Mutating a minibinder against a putative uridine kinase

The target is a putative uridine kinase from Nyssomyia neivai.

Target sequence: MHQDWLVIGISGATCSGKTTLATGLRDRLASDPARRTIGCVEVINQDDYFLPEEHPQHQHIDHLGHINWDILTALDMERMCIDVDTILNQPTQACANVLIIEGFLVFNHPYLVEICNPKFHVHVPYEIASARRRTRTYSPPDYTGYFETCVWPMYEKHFQEIKDRTDIRLLNGALASEKCLDYVCDILKQYL

Starting binder sequence: MKELKELLKELQKSHKDDPIFNGAYVKAMALADQLEAVGDSDPELRAELREQFDKQLEVIQYAYLNAMTGGNPDRVVGATGALEAQ

The two are predicted to dock like this:
Amino acid sequence: MHQDWLVIGISGATCSGKTTLATGLRDRLASDPARRTIGCVEVINQDDYFLPEEHPQHQHIDHLGHINWDILTALDMERMCIDVDTILNQPTQACANVLIIEGFLVFNHPYLVEICNPKFHVHVPYEIASARRRTRTYSPPDYTGYFETCVWPMYEKHFQEIKDRTDIRLLNGALASEKCLDYVCDILKQYL
Amino acid sequence: MKELKELLKELQKSHKDDPIFNGAYVKAMALADQLEAVGDSDPELRAELREQFDKQLEVIQYAYLNAMTGGNPDRVVGATGALEAQ
Repeated sequence: MHQDWLVIGISGATCSGKTTLATGLRDRLASDPARRTIGCVEVINQDDYFLPEEHPQHQHIDHLGHINWDILTALDMERMCIDVDTILNQPTQACANVLIIEGFLVFNHPYLVEICNPKFHVHVPYEIASARRRTRTYSPPDYTGYFETCVWPMYEKHFQEIKDRTDIRLLNGALASEKCLDYVCDILKQYL
Repeated sequence: MKELKELLKELQKSHKDDPIFNGAYVKAMALADQLEAVGDSDPELRAELREQFDKQLEVIQYAYLNAMTGGNPDRVVGATGALEAQ
């Protein structure tokens, strides 16, 4: 039962700014007096659903046993979908409610791709994503060459799976996040 | 600025035949050189040059995304206005 919920999907490449966009959108919707009929604004971040390192489901990318973290089977997608359904079925006010689903493989999941409307995908060129990735800290740290040999090739594969969907709106992730956010908010006027 | 110029050079290699991309690229590289030359010596000129540079970056990135969608700018939010204003 989803009639009281607007479900906004935000996907994109790693380091594209998708999380900043999702957080900014939540904050703007929660504080916008022109949208005084908006009830709950919730965010689900796909990055919260990575399986623990020792999980037997993991696929490996080489003979050294390095885990492929950039594939749906690296994520607890059953738990993510249950959490989505729990939010969509909770008792709510009669006003509109917003769920933002953000992640790098949201539109590659058969359930999530169908419930998100509208859909936004934030993309940057390889060179920009690579430079941004080098300035980020991971725990545990990436092994040498992981971005070039796994992260980006997996992203390209997954983007090819969704790029022809005409219901996905592409956003320029190299622009300032505020500008992307303004565009998204303008499009959302037709939904709220 | 040096790092951004190198990133733009790398990106240009895959768009050699795109006249919109290349027009904005040439302008952006010239503006980047001017920004480096001005430094902190003229804050008003620096701000004007920065605004012009950012406009060219926007065009470059929209041309890139437009090419990825097979030349359909309606798939890329904001691209129609940015590319037409060029």

All structures and changes in binding described here are computed, not measured.

The first mutant combines Y64Q, L65F and R75F, which according to the structural model decrease binding. In the starting binder, Y64 hydrogen-bonds to target H123, L65 rests against target H123 and N172, and R75 hydrogen-bonds to the target backbone at K163 and R165. Phenylalanine's side chain cannot donate such bonds, but the mutant has no reliable placement, so the cause is uncertain.

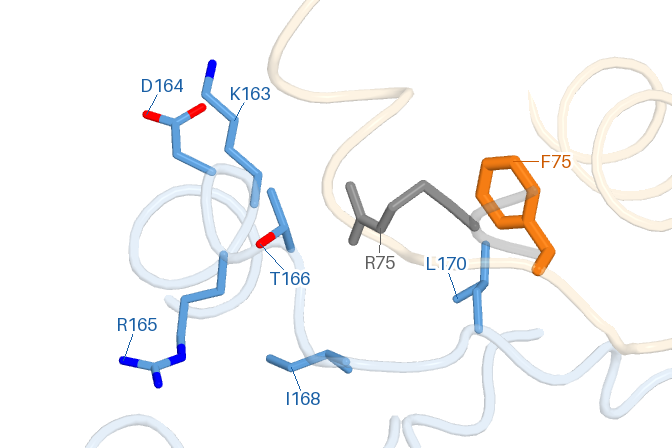
R75F near target K163, R165 and L170, with the old side chain gray, the new one orange and target residues blue. Each close-up shows one of several predicted models, with close polar atoms joined by dashes; the text follows the consensus of the predictions, so the two can differ.

With E58G, the starting binder is predicted to bind much as before. Glycine gives up helix 3's salt bridge to target K179, while its backbone hydrogen-bonds to target N172, possibly compensating. The mutation is not kept.

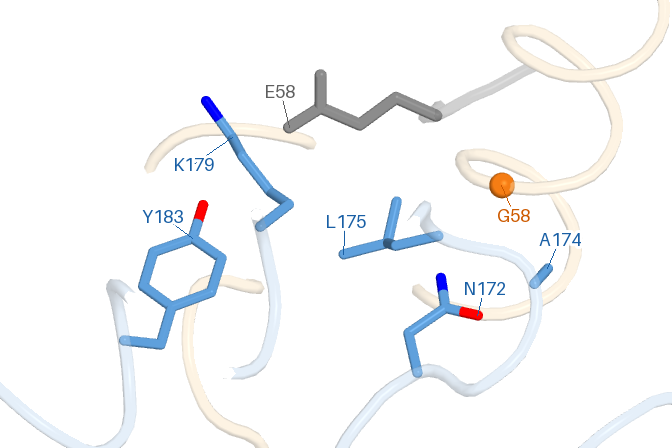
E58G near target N172, L175 and K179.

The predicted consequence of E10Q with V77T is weakened binding. Binder E10 originally touches target E127, and the loop residue V77 nestles among target R169, L171, Y183 and I187. Threonine's hydroxyl may suit that largely hydrophobic pocket poorly, though no dependable pose confirms this. The starting design stays.

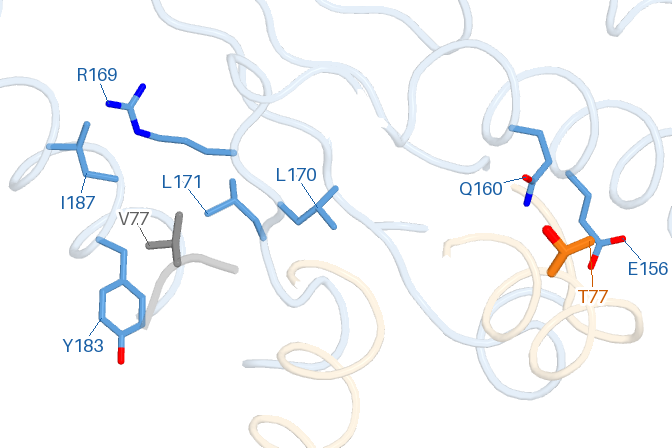
V77T, overlaid on the earlier design's pose, near target L171, Y183 and I187.

The modelled interaction between the target and the L7M, L11A, R75G mutant suffers. Before mutation, helix 1 residues L7 and L11 lie against target E127 and P125, respectively. Alanine has less reach, and glycine removes the arginine side chain, so lost contacts are plausible, but the new pose is uncertain. None is retained.

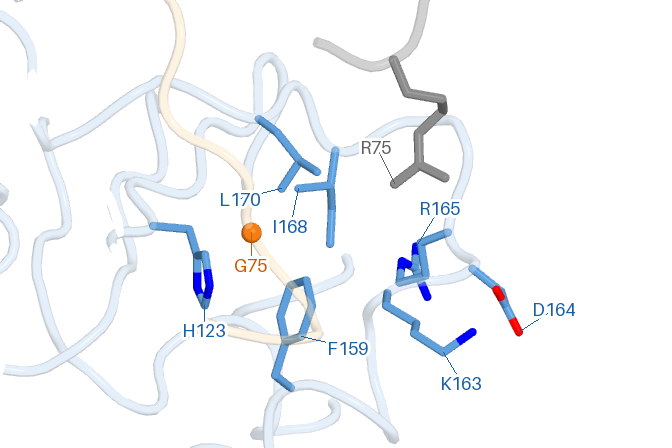
R75G, overlaid on the earlier design's pose, near target K163, R165 and L170.

Incorporating N72D is expected to boost affinity. Neither residue at this binder loop position makes lasting contact with the target, so the contacts do not explain the gain. This mutant becomes the best design so far.

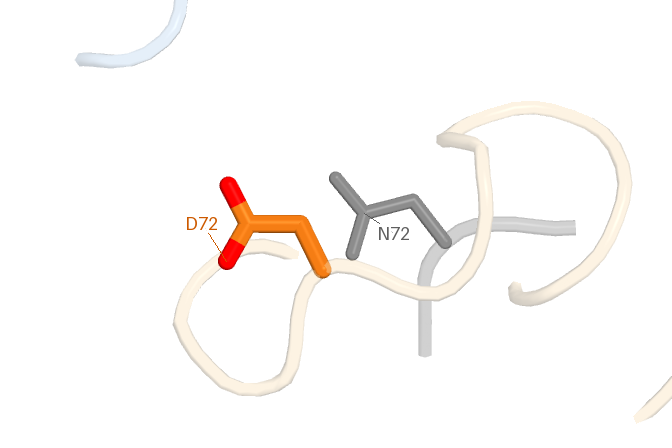
N72D, with no target residue close enough to draw.

According to the structural model, adding E3R and Q61G greatly increases binding. In helix 1, E3 sits near the similarly charged target E127, whereas R3 forms a salt bridge with target E148 and a hydrogen bond with S130. In helix 3, Q61 lies against target P125 and N172, while G61 only grazes N172. Elsewhere, binder L11 and E58 gain packing against target P125 and K179, respectively. Charge relief, a closer fit or both could be responsible, and both mutations carry forward.

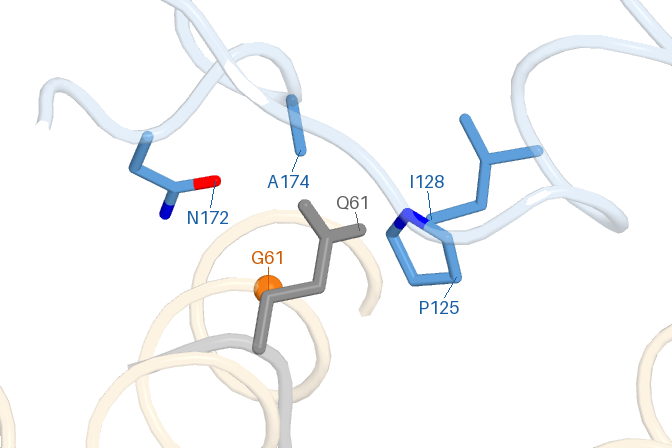
Q61G near target P125, N172 and A174.

With R3E and L7E, the binder may well bind about as before, by prediction. Position 3 loses its bonds to the target, but E7 takes over the hydrogen bond to target S130 and forms a salt bridge with R134. One set of polar contacts seems to replace the other. The best design so far keeps R3 and L7.

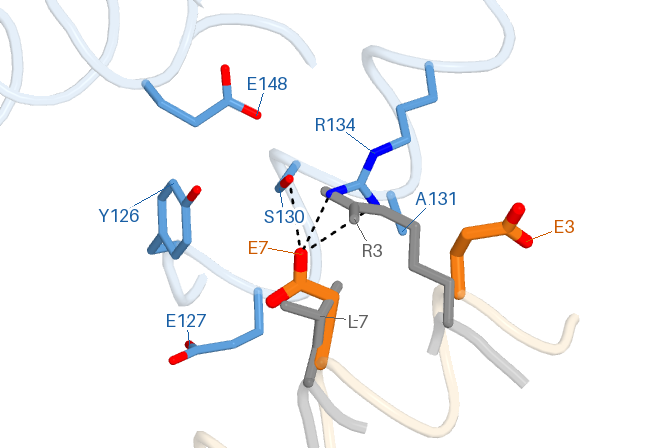
L7E and R3E near target E127, S130, R134 and E148.

The computed consequence of E10K, E58M, R75P and V77A is greatly weakened binding. No trustworthy pose emerges, but chemistry suggests several costs. Methionine cannot keep the salt bridge to target K179, proline may disturb the binder loop's backbone pairing with target L170, and alanine would fill less of valine's pocket. All four are discarded.

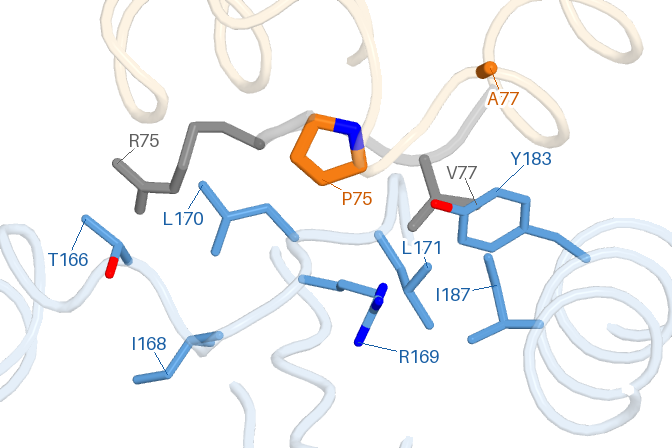
R75P and V77A near target L170, L171, Y183 and I187.

When R3E and L7E return alongside L35I and M68L, the predicted interaction benefits. Binder E7 again hydrogen-bonds to target S130 as position 3 loses its bonds. In helix 3, L68 keeps methionine's contact with target F159 but not H123, while position 35 in helix 2 has no stable target contact either way. Since R3E and L7E together were about neutral, the gain probably involves L35I or M68L, though the contacts do not show how. All four carry forward.

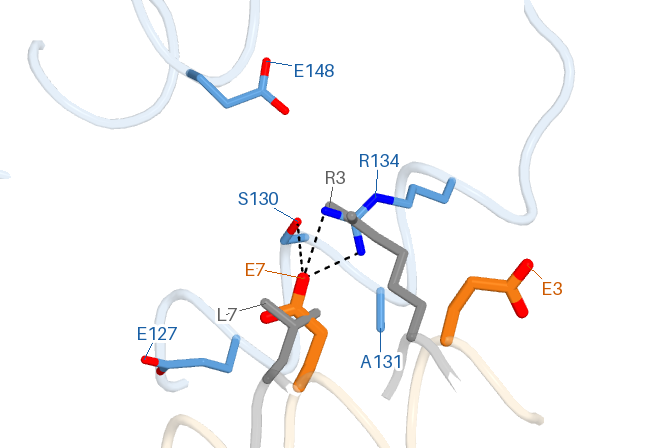
L7E and R3E near target E127, S130, A131 and R134.

Incorporating S14D, T69V and P73S is predicted to raise affinity. Binder positions 14 and 73 make no persistent target contact before or after, and V69, like threonine, only brushes target L170. The contacts leave this gain unexplained, and the three mutations join the best design so far.

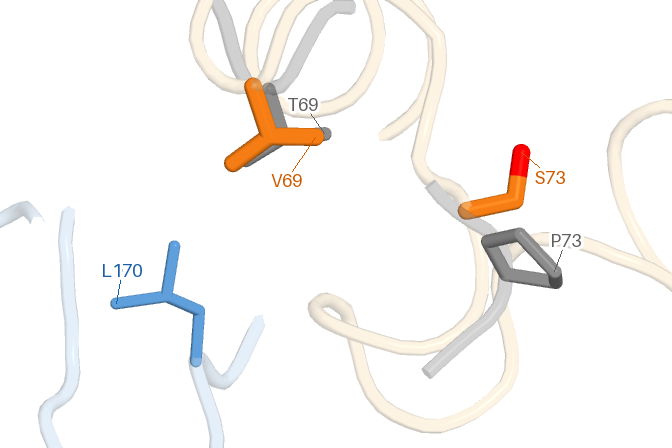
T69V and P73S, shown with target L170.

According to the structural model, Y64V with L65S sharply decreases binding. These helix 3 neighbours normally cover target H123, P125 and N172. Valine lacks tyrosine's ring and hydrogen-bonding hydroxyl, and serine is small and polar, so this patch probably loses its packing. The mutant cannot be placed reliably and is dropped.

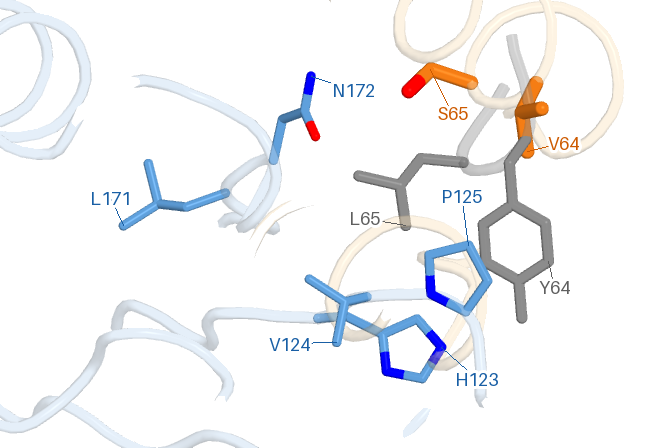
L65S and Y64V, overlaid on the earlier design's pose, near target H123, P125 and N172.

With E10Q, G61F, R75Y and V77Y, the binder is expected to bind far less avidly. Aromatic rings replace a glycine beside target N172 and A174, an arginine bonded to the target backbone, and a valine seated in a pocket. Crowding and lost hydrogen bonds are plausible, although the model settles on no convincing pose. None is kept.

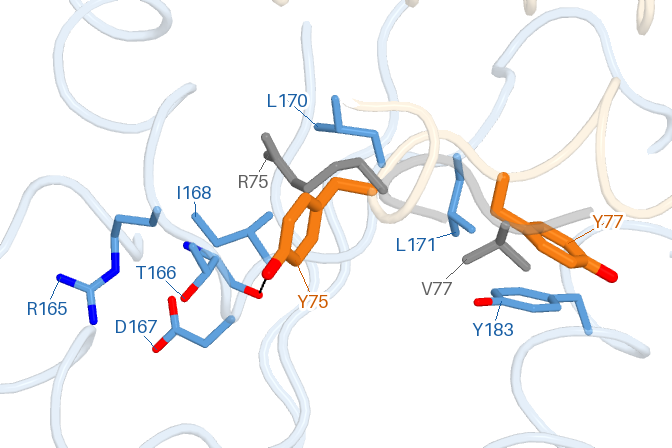
R75Y and V77Y near target R165, L170, L171 and Y183.

The predicted consequence of E7L with V77I is weakened binding. Binder L7 touches target A131 but loses the hydrogen bond to S130. Binder I77 retains valine's contacts and also reaches target F120. Either the lost polar bond or extra bulk in the pocket could be the cost, so added contacts need not help. E7 and V77 stay.

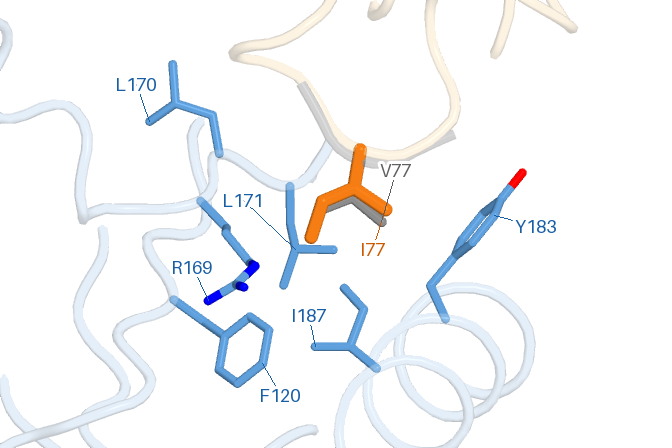
V77I near target F120, L171, Y183 and I187.

The modelled interaction between the target and the E7K, Y62H, L68F, V69I mutant suffers badly. Binder K7 lacks the hydrogen bond to target S130, and H62 loses tyrosine's contact with target L175. Binder F68 still meets target F159. Binder I69 now leans on target L170 while binder V76 loses that contact, suggesting that added bulk displaces the loop. No single mutation can be blamed, and all are dropped.

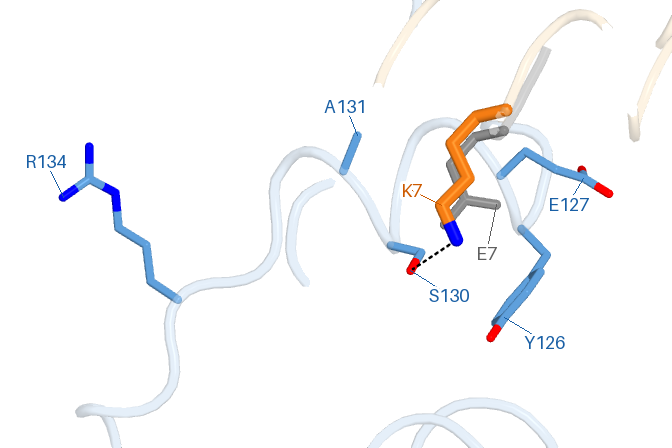
E7K near target E127, S130 and R134.

Incorporating E10D and R75M is predicted to reduce affinity greatly. Binder position 10 only skims target E127 with either side chain. M75 preserves the backbone pairing with target L170 but loses the hydrogen bonds to the backbone of K163 and R165. That loss is the likelier cause, although R75M is not tested alone. Neither mutation is kept.

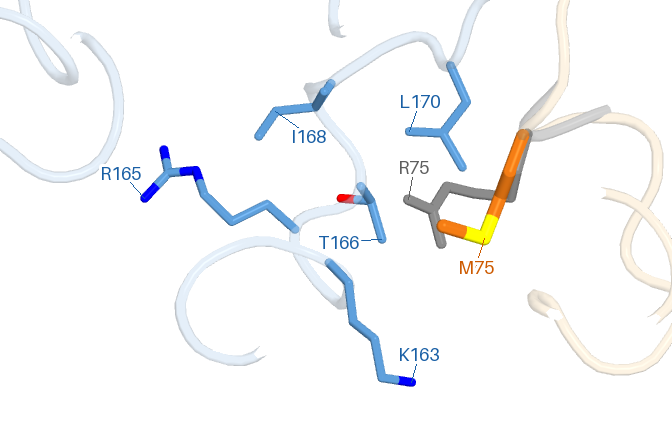
R75M near target K163, R165 and L170.

The best design overall carries L7E, S14D, L35I, Q61G, M68L, T69V, N72D and P73S. Its interface is modelled with confidence, and it is predicted to bind far better than the starting binder.

Final sequence: MKELKEELKELQKDHKDDPIFNGAYVKAMALADQIEAVGDSDPELRAELREQFDKQLEVIGYAYLNALVGGDSDRVVGATGALEAQ

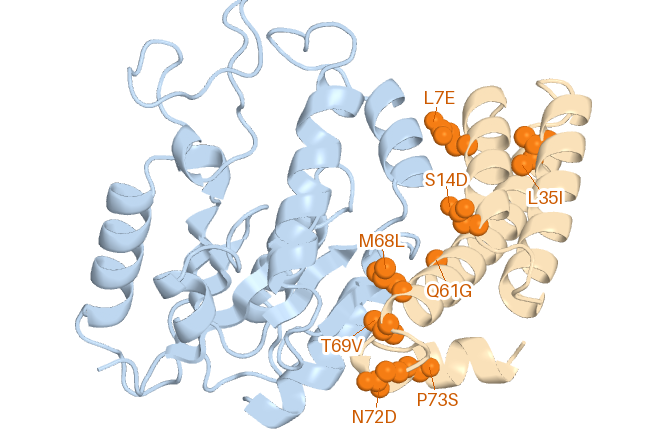
The final complex, with the target pale blue, the binder pale orange and side chains that differ from the start as orange spheres.

The predictions favor a binder loop that pairs its backbone with target L170, with arginine at 75 to hydrogen-bond to the target backbone and a compact, hydrophobic valine at 77 against target L171, Y183 and I187. Every mutant altering either position fares worse, though always with other mutations present.

On helix 3, they favor Y64 and L65 over target H123, Y62 against target L175 and leucine at 68 against target F159. Glycine suits position 61, while the salt bridge from binder E58 appears dispensable in the starting design. On helix 1, they favor a hydrogen-bond partner for target S130, supplied by either E7 or R3.

The changes to avoid, as far as combined mutations can show, are shrinking binder positions 64 and 65, removing the hydrogen-bond donors at 75, changing the size or polarity of 77, and adding bulk at 61, 68 or 69.